Client: My target is a pentapeptide repeat protein from Xylanimonas, possibly a single domain of it: MDVMGEDWWARDLSDQQFDGARFVDADLSEATATGATFTDCTFRGVRFNASHWTDTAFTGCTFHRCTFFDARFERCKLVGSSFDDCTFDVLHVDGGNWSFVSLRRAPLERVEIVGARFREADLVGVKAAHAVLRGCDFSGAELLDADLTGADLTGSDLSALDPRHARLDGAIIDTTQAVALAESLGLVVHP

The starting design is a 64-residue minibinder: VDEDASVDELTDDEMAKVRAGLKKMDSWDEDIFDEGEEAAREVLVAKFGEDNARYMMRQALQSR

Backbone model:
Amino acid sequence: MDVMGEDWWARDLSDQQFDGARFVDADLSEATATGATFTDCTFRGVRFNASHWTDTAFTGCTFHRCTFFDARFERCKLVGSSFDDCTFDVLHVDGGNWSFVSLRRAPLERVEIVGARFREADLVGVKAAHAVLRGCDFSGAELLDADLTGADLTGSDLSALDPRHARLDGAIIDTTQAVALAESLGLVVHP
Amino acid sequence: VDEDASVDELTDDEMAKVRAGLKKMDSWDEDIFDEGEEAAREVLVAKFGEDNARYMMRQALQSR
Repeated sequence: MDVMGEDWWARDLSDQQFDGARFVDADLSEATATGATFTDCTFRGVRFNASHWTDTAFTGCTFHRCTFFDARFERCKLVGSSFDDCTFDVLHVDGGNWSFVSLRRAPLERVEIVGARFREADLVGVKAAHAVLRGCDFSGAELLDADLTGADLTGSDLSALDPRHARLDGAIIDTTQAVALAESLGLVVHP
Repeated sequence: VDEDASVDELTDDEMAKVRAGLKKMDSWDEDIFDEGEEAAREVLVAKFGEDNARYMMRQALQSR
């Protein structure tokens, strides 16, 4: 199925299933869905601005040159999806499973991501200064060269974060996370 | 990491186990998902080592 240059503005895609579909230069701005599935789909030059996705899966999908301005993902599954040359200004993520995603070098400075699983994600070089990344599971993630300056990391699993190879100036953490980071540096923390 | 490491180097039995594990990762049930992930990872780690297995898991789950 090919969706080329189509205007799907504000379309309700609830309960729809797309397998191996190709979206090229489509407008999905303000689209909404609950319970939709996208499996092995490709999105090139697609606008997701102000779209709202609930209980929806994007499994093994590829996003190239897509925009997610003010997009919202609630309890979505994005396992194994990859993003290249995308923008995410004012992106909102609440819950869901983003394990094994690639967001390598993504511009995440204005995102709010709460309670999502990012296990084994490729987050190398992400630009997440001042991002909100609360209560997320980053275990096994690759965070080499991540810029987390001033980011709110409260409640997130930072066991995969090497403080020597990420920018953390002004990042907000709790005391449990402070102990974990000290141990990552090789300190022995006495109770 | 050997970037040329490939699931094509698996026996048919090993491949069947990896595919079964990846199929479980389509589940919305987190326990079934985690079970599938571990099953697939275990085969890949035994064959290719930890670093290669991590890379190969991502490749198997991402669009080519």

How does it sit?

Consultant: All structures and binding effects here are computed predictions, not experimental measurements. The end of the binder's first helix and the following loop make backbone hydrogen bonds to target Lys77, while binder Trp28 lies against target Asp55, Thr56, Ala57, Cys76 and Lys77. Binder Met25, Phe33, Met57 and Leu61 cover a hydrophobic patch formed by target Val79 and Phe100. Around it, the second and third helices form salt bridges with target Arg117, Arg119, Glu120 and Glu142. This design is our reference until a better one replaces it, and substitutions are always made on the current reference.

Client: Take R41N with Q62S. Binder Arg41 pairs with target Glu120, while Gln62 rests on target Gly80 and hydrogen-bonds to the Phe100 backbone. What happens?

Consultant: Computed binding stays about level, so the reference stands. Asn41 has no steady partner, and Ser62 only grazes the target. Binder Ser27 loses its bond to target Lys77, but binder Ser63 gains a backbone bond with target Gly60, which may compensate.

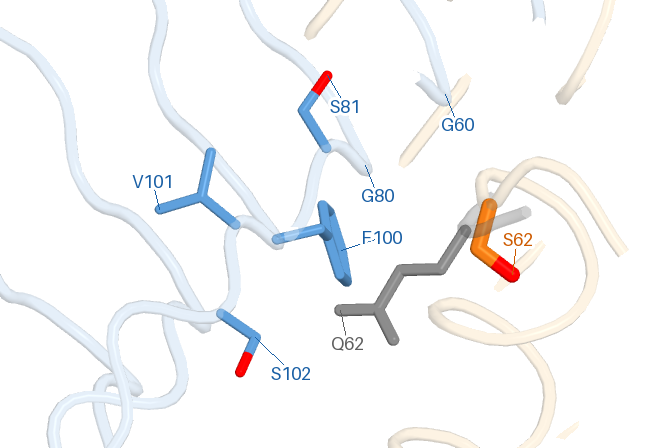
Q62S near target Gly60, Gly80 and Phe100, with the old side chain gray, the new one orange and target residues blue. The close-ups each come from a single predicted structure, whose polar contacts are dashed; some don't hold up in repeat predictions, and the text doesn't count them.

Client: What about M25L with F33I? Met25 touches target Lys77 and Phe100, and Phe33 lies against target Val79 and Asn97.

Consultant: The modelled interaction gets weaker. The binder cannot be placed reliably, so its new contacts are unknown. Both replacements are hydrophobic, which suggests that shape matters too, though either could be responsible.

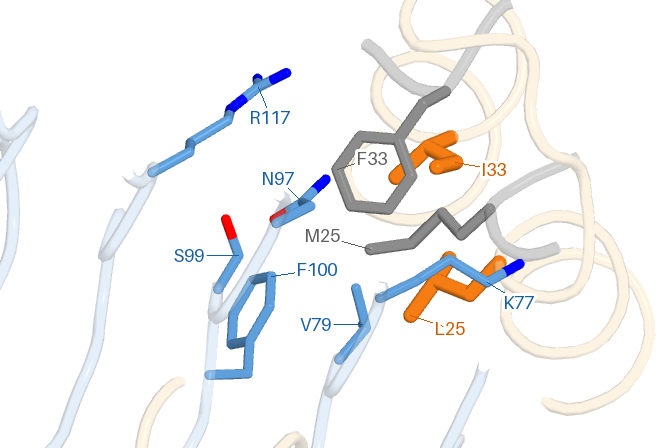
M25L and F33I beside target Lys77, Val79, Asn97 and Phe100.

Client: Binder Asp34 forms salt bridges with target Arg117 and Arg119. How does D34N fare?

Consultant: Computed binding hardly moves. Asn34 hydrogen-bonds to Arg117, and binder Glu37 picks up a salt bridge to that same arginine, perhaps covering for the missing charge.

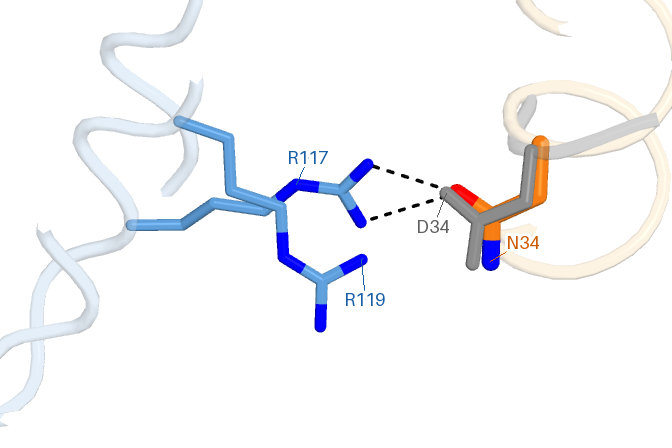
D34N with target Arg117 and Arg119.

Client: And Q59M with S63R? Binder Gln59 has no steady contact, while Ser63 hydrogen-bonds to target Thr62.

Consultant: The modelled interaction is about as strong as before. Met59 finds no partner either, and Arg63 gives up the hydrogen bond for a faint touch on target Asp40. Neither new side chain seems engaged enough to matter.

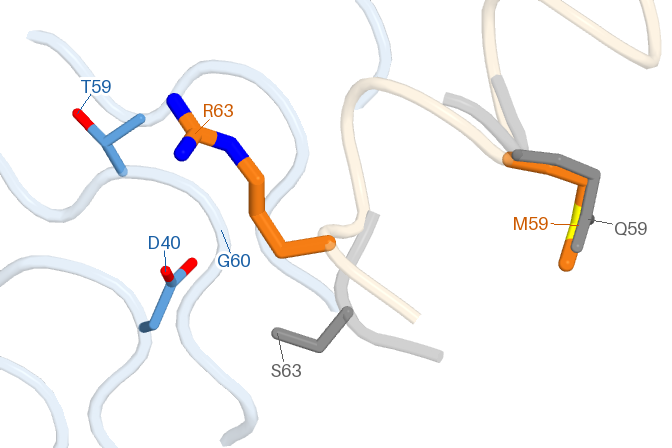
S63R and Q59M near target Asp40, Thr59 and Gly60, with the old binder laid onto the new pose.

Client: What does S63R do alone, replacing that same partner of target Thr62?

Consultant: It leaves computed binding essentially unchanged. Arg63 again just brushes target Asp40, without forming a salt bridge. The serine's hydrogen bond appears dispensable.

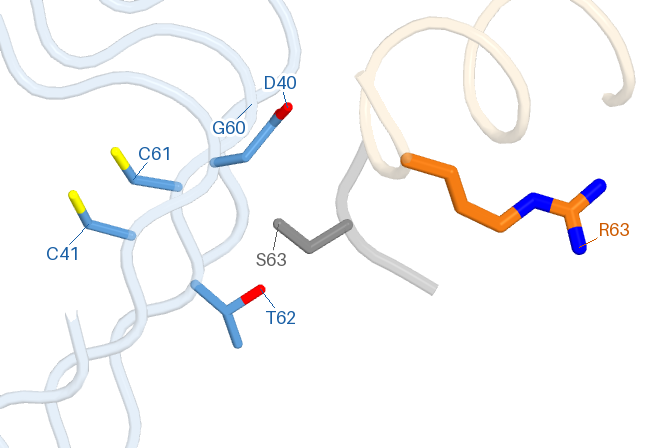
S63R near target Asp40, Gly60 and Thr62.

Client: Consider E30R with E37P. Binder Glu30 pairs with target Arg117, and Glu37 leans on target Phe100, close to the like charge of target Glu120.

Consultant: Computed binding goes down sharply, and no dependable pose emerges. Arg30 would face another positive charge, and proline could disrupt the second helix. Both explanations are plausible, and this design cannot separate them.

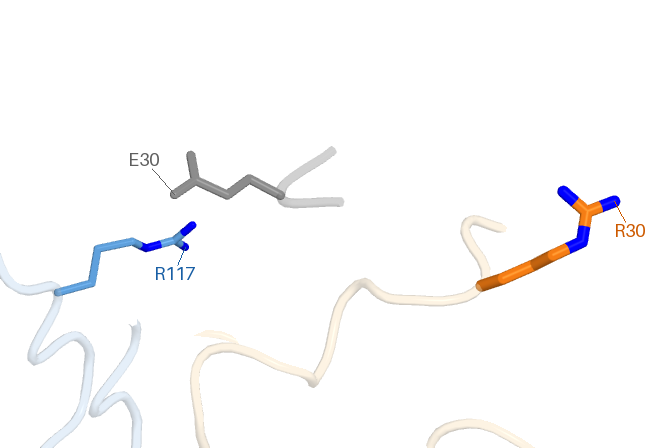
E30R beside target Arg117, with the variant laid onto the earlier design's pose.

Client: How about Q62Y, where the glutamine contacts target Gly80 and the Phe100 backbone?

Consultant: There is no real change in the modelled interaction. Tyr62 still lies on Gly80 but lacks the hydrogen bond. As with serine here, losing that bond seems to cost little.

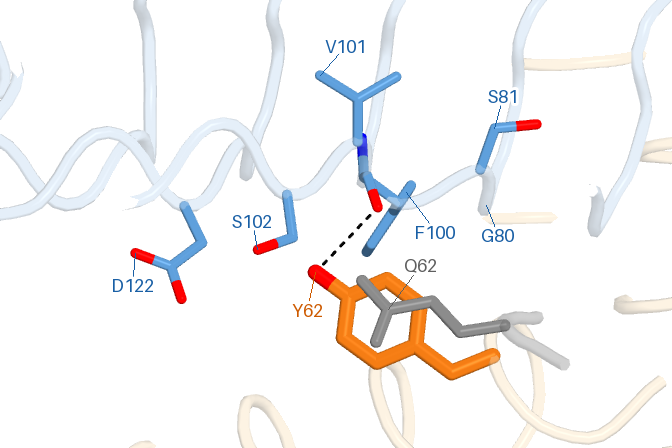
Q62Y near target Gly80, Ser81 and Phe100.

Client: What follows from D26Y with R54K? Binder Asp26 makes a backbone hydrogen bond to target Lys77, and Arg54 forms a salt bridge with target Glu120.

Consultant: Computed binding goes down. The pose is too uncertain for contacts to explain why. Lysine keeps the charge with a different reach, and tyrosine adds bulk near target Lys77, so either might disturb the fit.

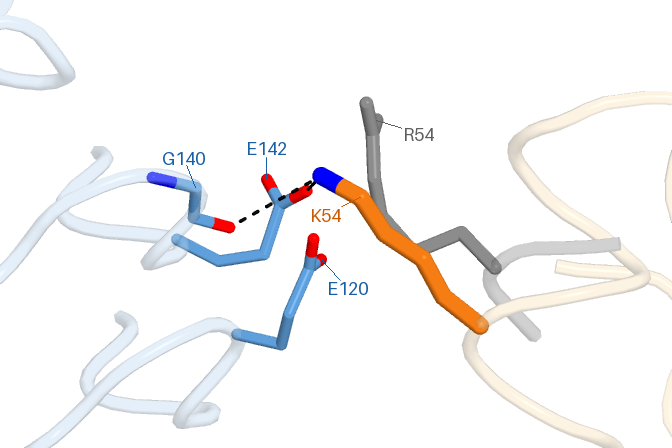
R54K with target Glu120, Gly140 and Glu142.

Client: And D31K with F33Y? Binder Asp31 has no steady contact, and Phe33 sits against target Val79 and Asn97.

Consultant: The modelled interaction gets stronger, and this design becomes the reference, carrying both substitutions forward. Tyr33 keeps the packing on Val79 and hydrogen-bonds to Asn97, while Lys31 has no lasting partner. Binder Arg54 also gains a bond to the target Gly140 backbone, though binder Asp34 loses target Arg119. A ring tipped with a hydroxyl plausibly suits a hydrophobic patch with a polar edge, but a contribution from D31K cannot be excluded.

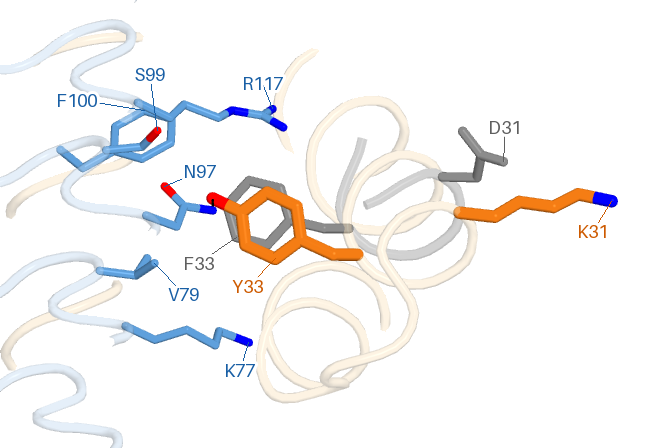
F33Y and D31K with target Val79, Asn97, Phe100 and Arg117.

Client: Binder Asp4 lies in a loop, with no steady target contact. What does D4S do?

Consultant: Computed binding holds steady, and the substitution is not kept. Ser4 is just as unengaged, which probably explains the result.

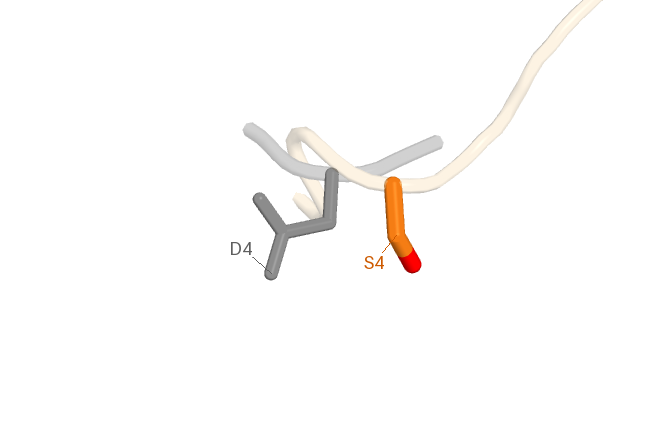
D4S, with no target residue close enough to be drawn.

Client: Take M57V with R64K. Binder Met57 presses on target Phe100, and Arg64 lightly touches target Asp40 and Thr59.

Consultant: This pair makes the modelled interaction weaker. Val57 still reaches Phe100, but Lys64 has no steady contact. The hydrogen bond from binder Tyr33 to target Asn97 disappears, as does the salt bridge from binder Arg41 to target Glu120. The shorter, branched valine may shift how the helices sit, although its effect is not isolated.

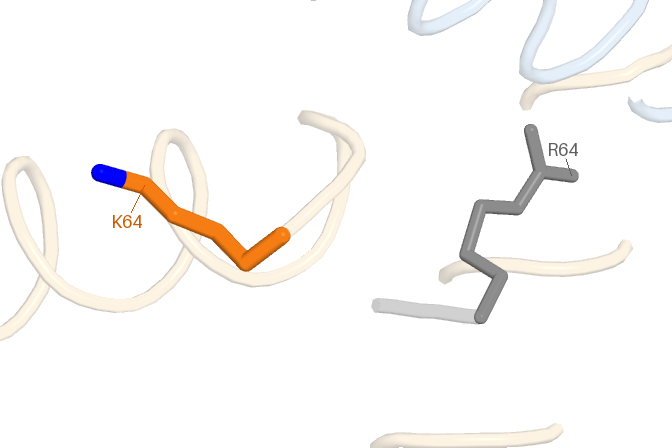
R64K, with the old binder laid onto the new pose and no target residue near enough to be drawn.

Client: What about Q62F with R64W? In this reference, Gln62 hydrogen-bonds to the target Gly80 backbone, and Arg64 skims target Asp40 and Thr59.

Consultant: Computed binding goes down. Phe62 rests against target Ser82, and Trp64 finds nothing to hold. Binder Arg54 loses its salt bridge to target Glu120, and binder Arg58 and Leu61 lose packing on target Phe100 and Gly80, respectively. Tyrosine at 62 is tolerated in the starting design, so a ring there is not an obvious culprit; the loss of Arg64 or the combined bulk may unsettle the third helix.

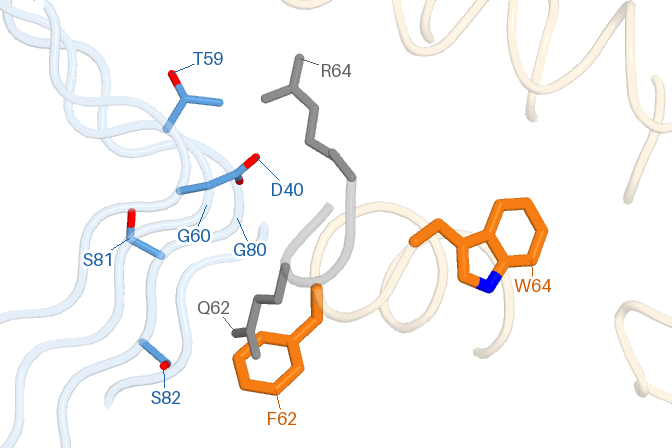
Q62F and R64W near target Asp40, Thr59, Gly80 and Ser82.

Client: How does Y33Q with R64Y fare? Tyr33 contacts target Val79 and Asn97, and Arg64 has that light touch on target Asp40 and Thr59.

Consultant: The modelled interaction gets much weaker, with no trustworthy placement of the binder. Glutamine can hydrogen-bond but has no ring to cover Val79, which may be the problem. However, the two preceding designs also replace Arg64 and lose ground, so position 33 cannot take all the blame.

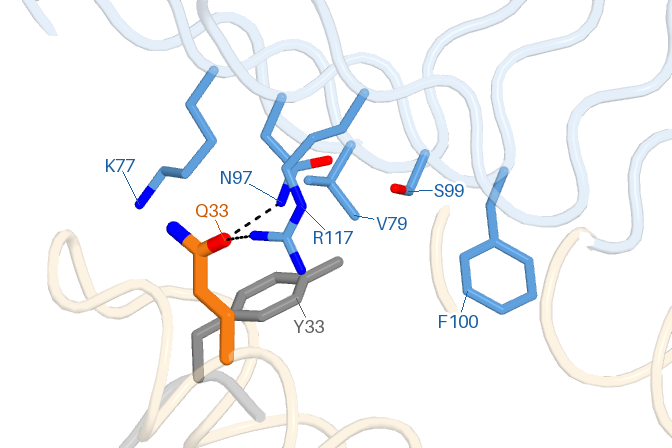
Y33Q beside target Val79, Asn97 and Phe100.

Client: Binder Leu61 lies over target Val79, Gly80 and Phe100. What happens with L61F?

Consultant: Computed binding goes up, making this the new reference. Phe61 covers the same residues, and its broader, flat side chain probably fits better over the glycine and between the hydrophobic neighbours. Binder Trp28 regains target Cys76, while binder Asp34 and Arg54 lose their links to target Arg117 and Gly140, respectively. Here the gain belongs to a single substitution.

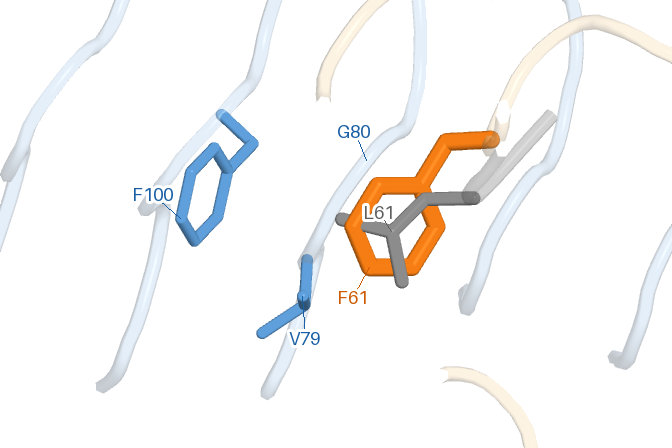
L61F with target Val79, Gly80 and Phe100.

Client: And D4S with R54S? Binder Asp4 has no steady contact, and Arg54 now just rests against target Glu120.

Consultant: The modelled interaction gets much stronger, and both substitutions pass into the reference. Ser54 touches Glu120 and hydrogen-bonds to it, while Ser4 remains without a partner. Binder Glu3 gains a salt bridge to target Arg104, and binder Gln62 gains hydrogen bonds to target Thr62 and the Gly80 backbone. Since D4S alone is neutral on an earlier reference, R54S is the likelier driver, perhaps because a small side chain lets the third helix settle closer. The two could still cooperate, as Ser4 adjoins Glu3.

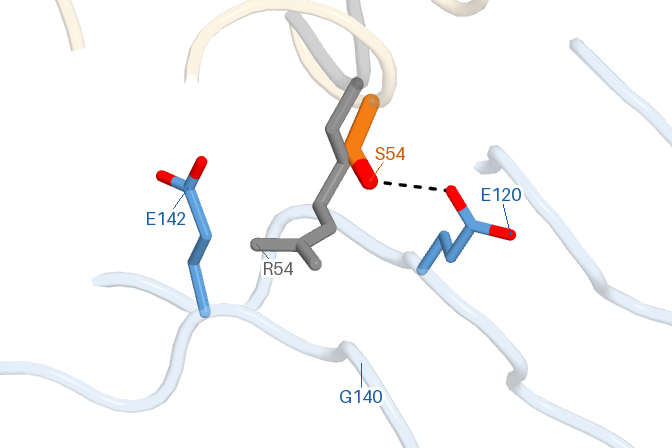
R54S with target Glu120, Gly140 and Glu142.

Client: What about M25Q with E37K? Met25 bonds through the backbone to target Lys77, both old residues touch target Phe100, and Glu37 sits near target Glu120.

Consultant: Computed binding goes down steeply, and the pose becomes unreliable. Lysine looks attractive near Glu120, but it could be repelled by target Arg117 and Arg119, while glutamine puts a polar group against Phe100. Either or both may account for the loss.

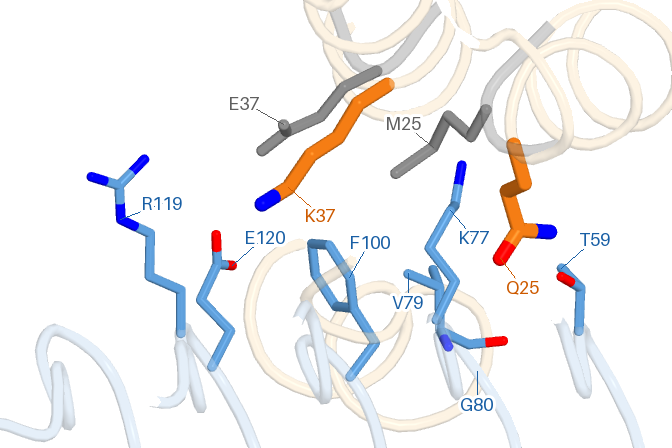
M25Q and E37K near target Lys77, Phe100, Arg119 and Glu120, with the variant laid onto the earlier design's pose.

Client: Which design comes out best overall?

Consultant: The one carrying D4S, D31K, F33Y, R54S and L61F. Its modelled interaction is much stronger than the starting design's, and its interface is predicted with confidence: VDESASVDELTDDEMAKVRAGLKKMDSWDEKIYDEGEEAAREVLVAKFGEDNASYMMRQAFQSR

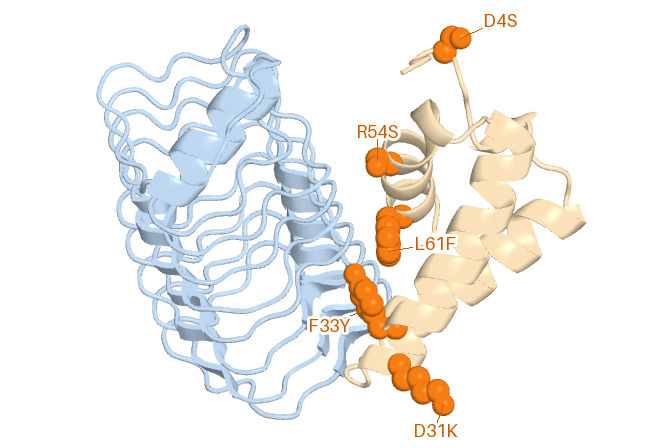
The whole final complex, with the target pale blue, the binder pale orange and side chains that differ from the start as orange spheres.

Client: So what does this target want from a binder?

Consultant: The predictions favor hydrophobic cover for target Val79, Gly80 and Phe100. Binder Phe61 has the clearest support. Met25, Met57 and Tyr33, which also hydrogen-bonds to target Asn97, complete that cover, though their evidence comes from paired substitutions. Binder Trp28 and the backbone bonds to target Lys77 hold one flank, but Trp28 itself is never varied.

Around this core, the favored design sets binder Glu3 and Glu30 against target Arg104 and Arg117, and binder Arg64 against target Asp40. Target Glu120 is met by a small, polar Ser54 together with binder Arg41 and Arg58. Binder positions 34, 41, 62 and 63 tolerate some change, so individual polar contacts seem negotiable.

The predictions argue for caution with branched or polar replacements at binder positions 25, 33 and 57, charge reversal at 30 or 37, proline in the second helix, D26Y combined with R54K, and replacing Arg64. Each appears in a pair that lowers computed binding, so the individual costs remain uncertain.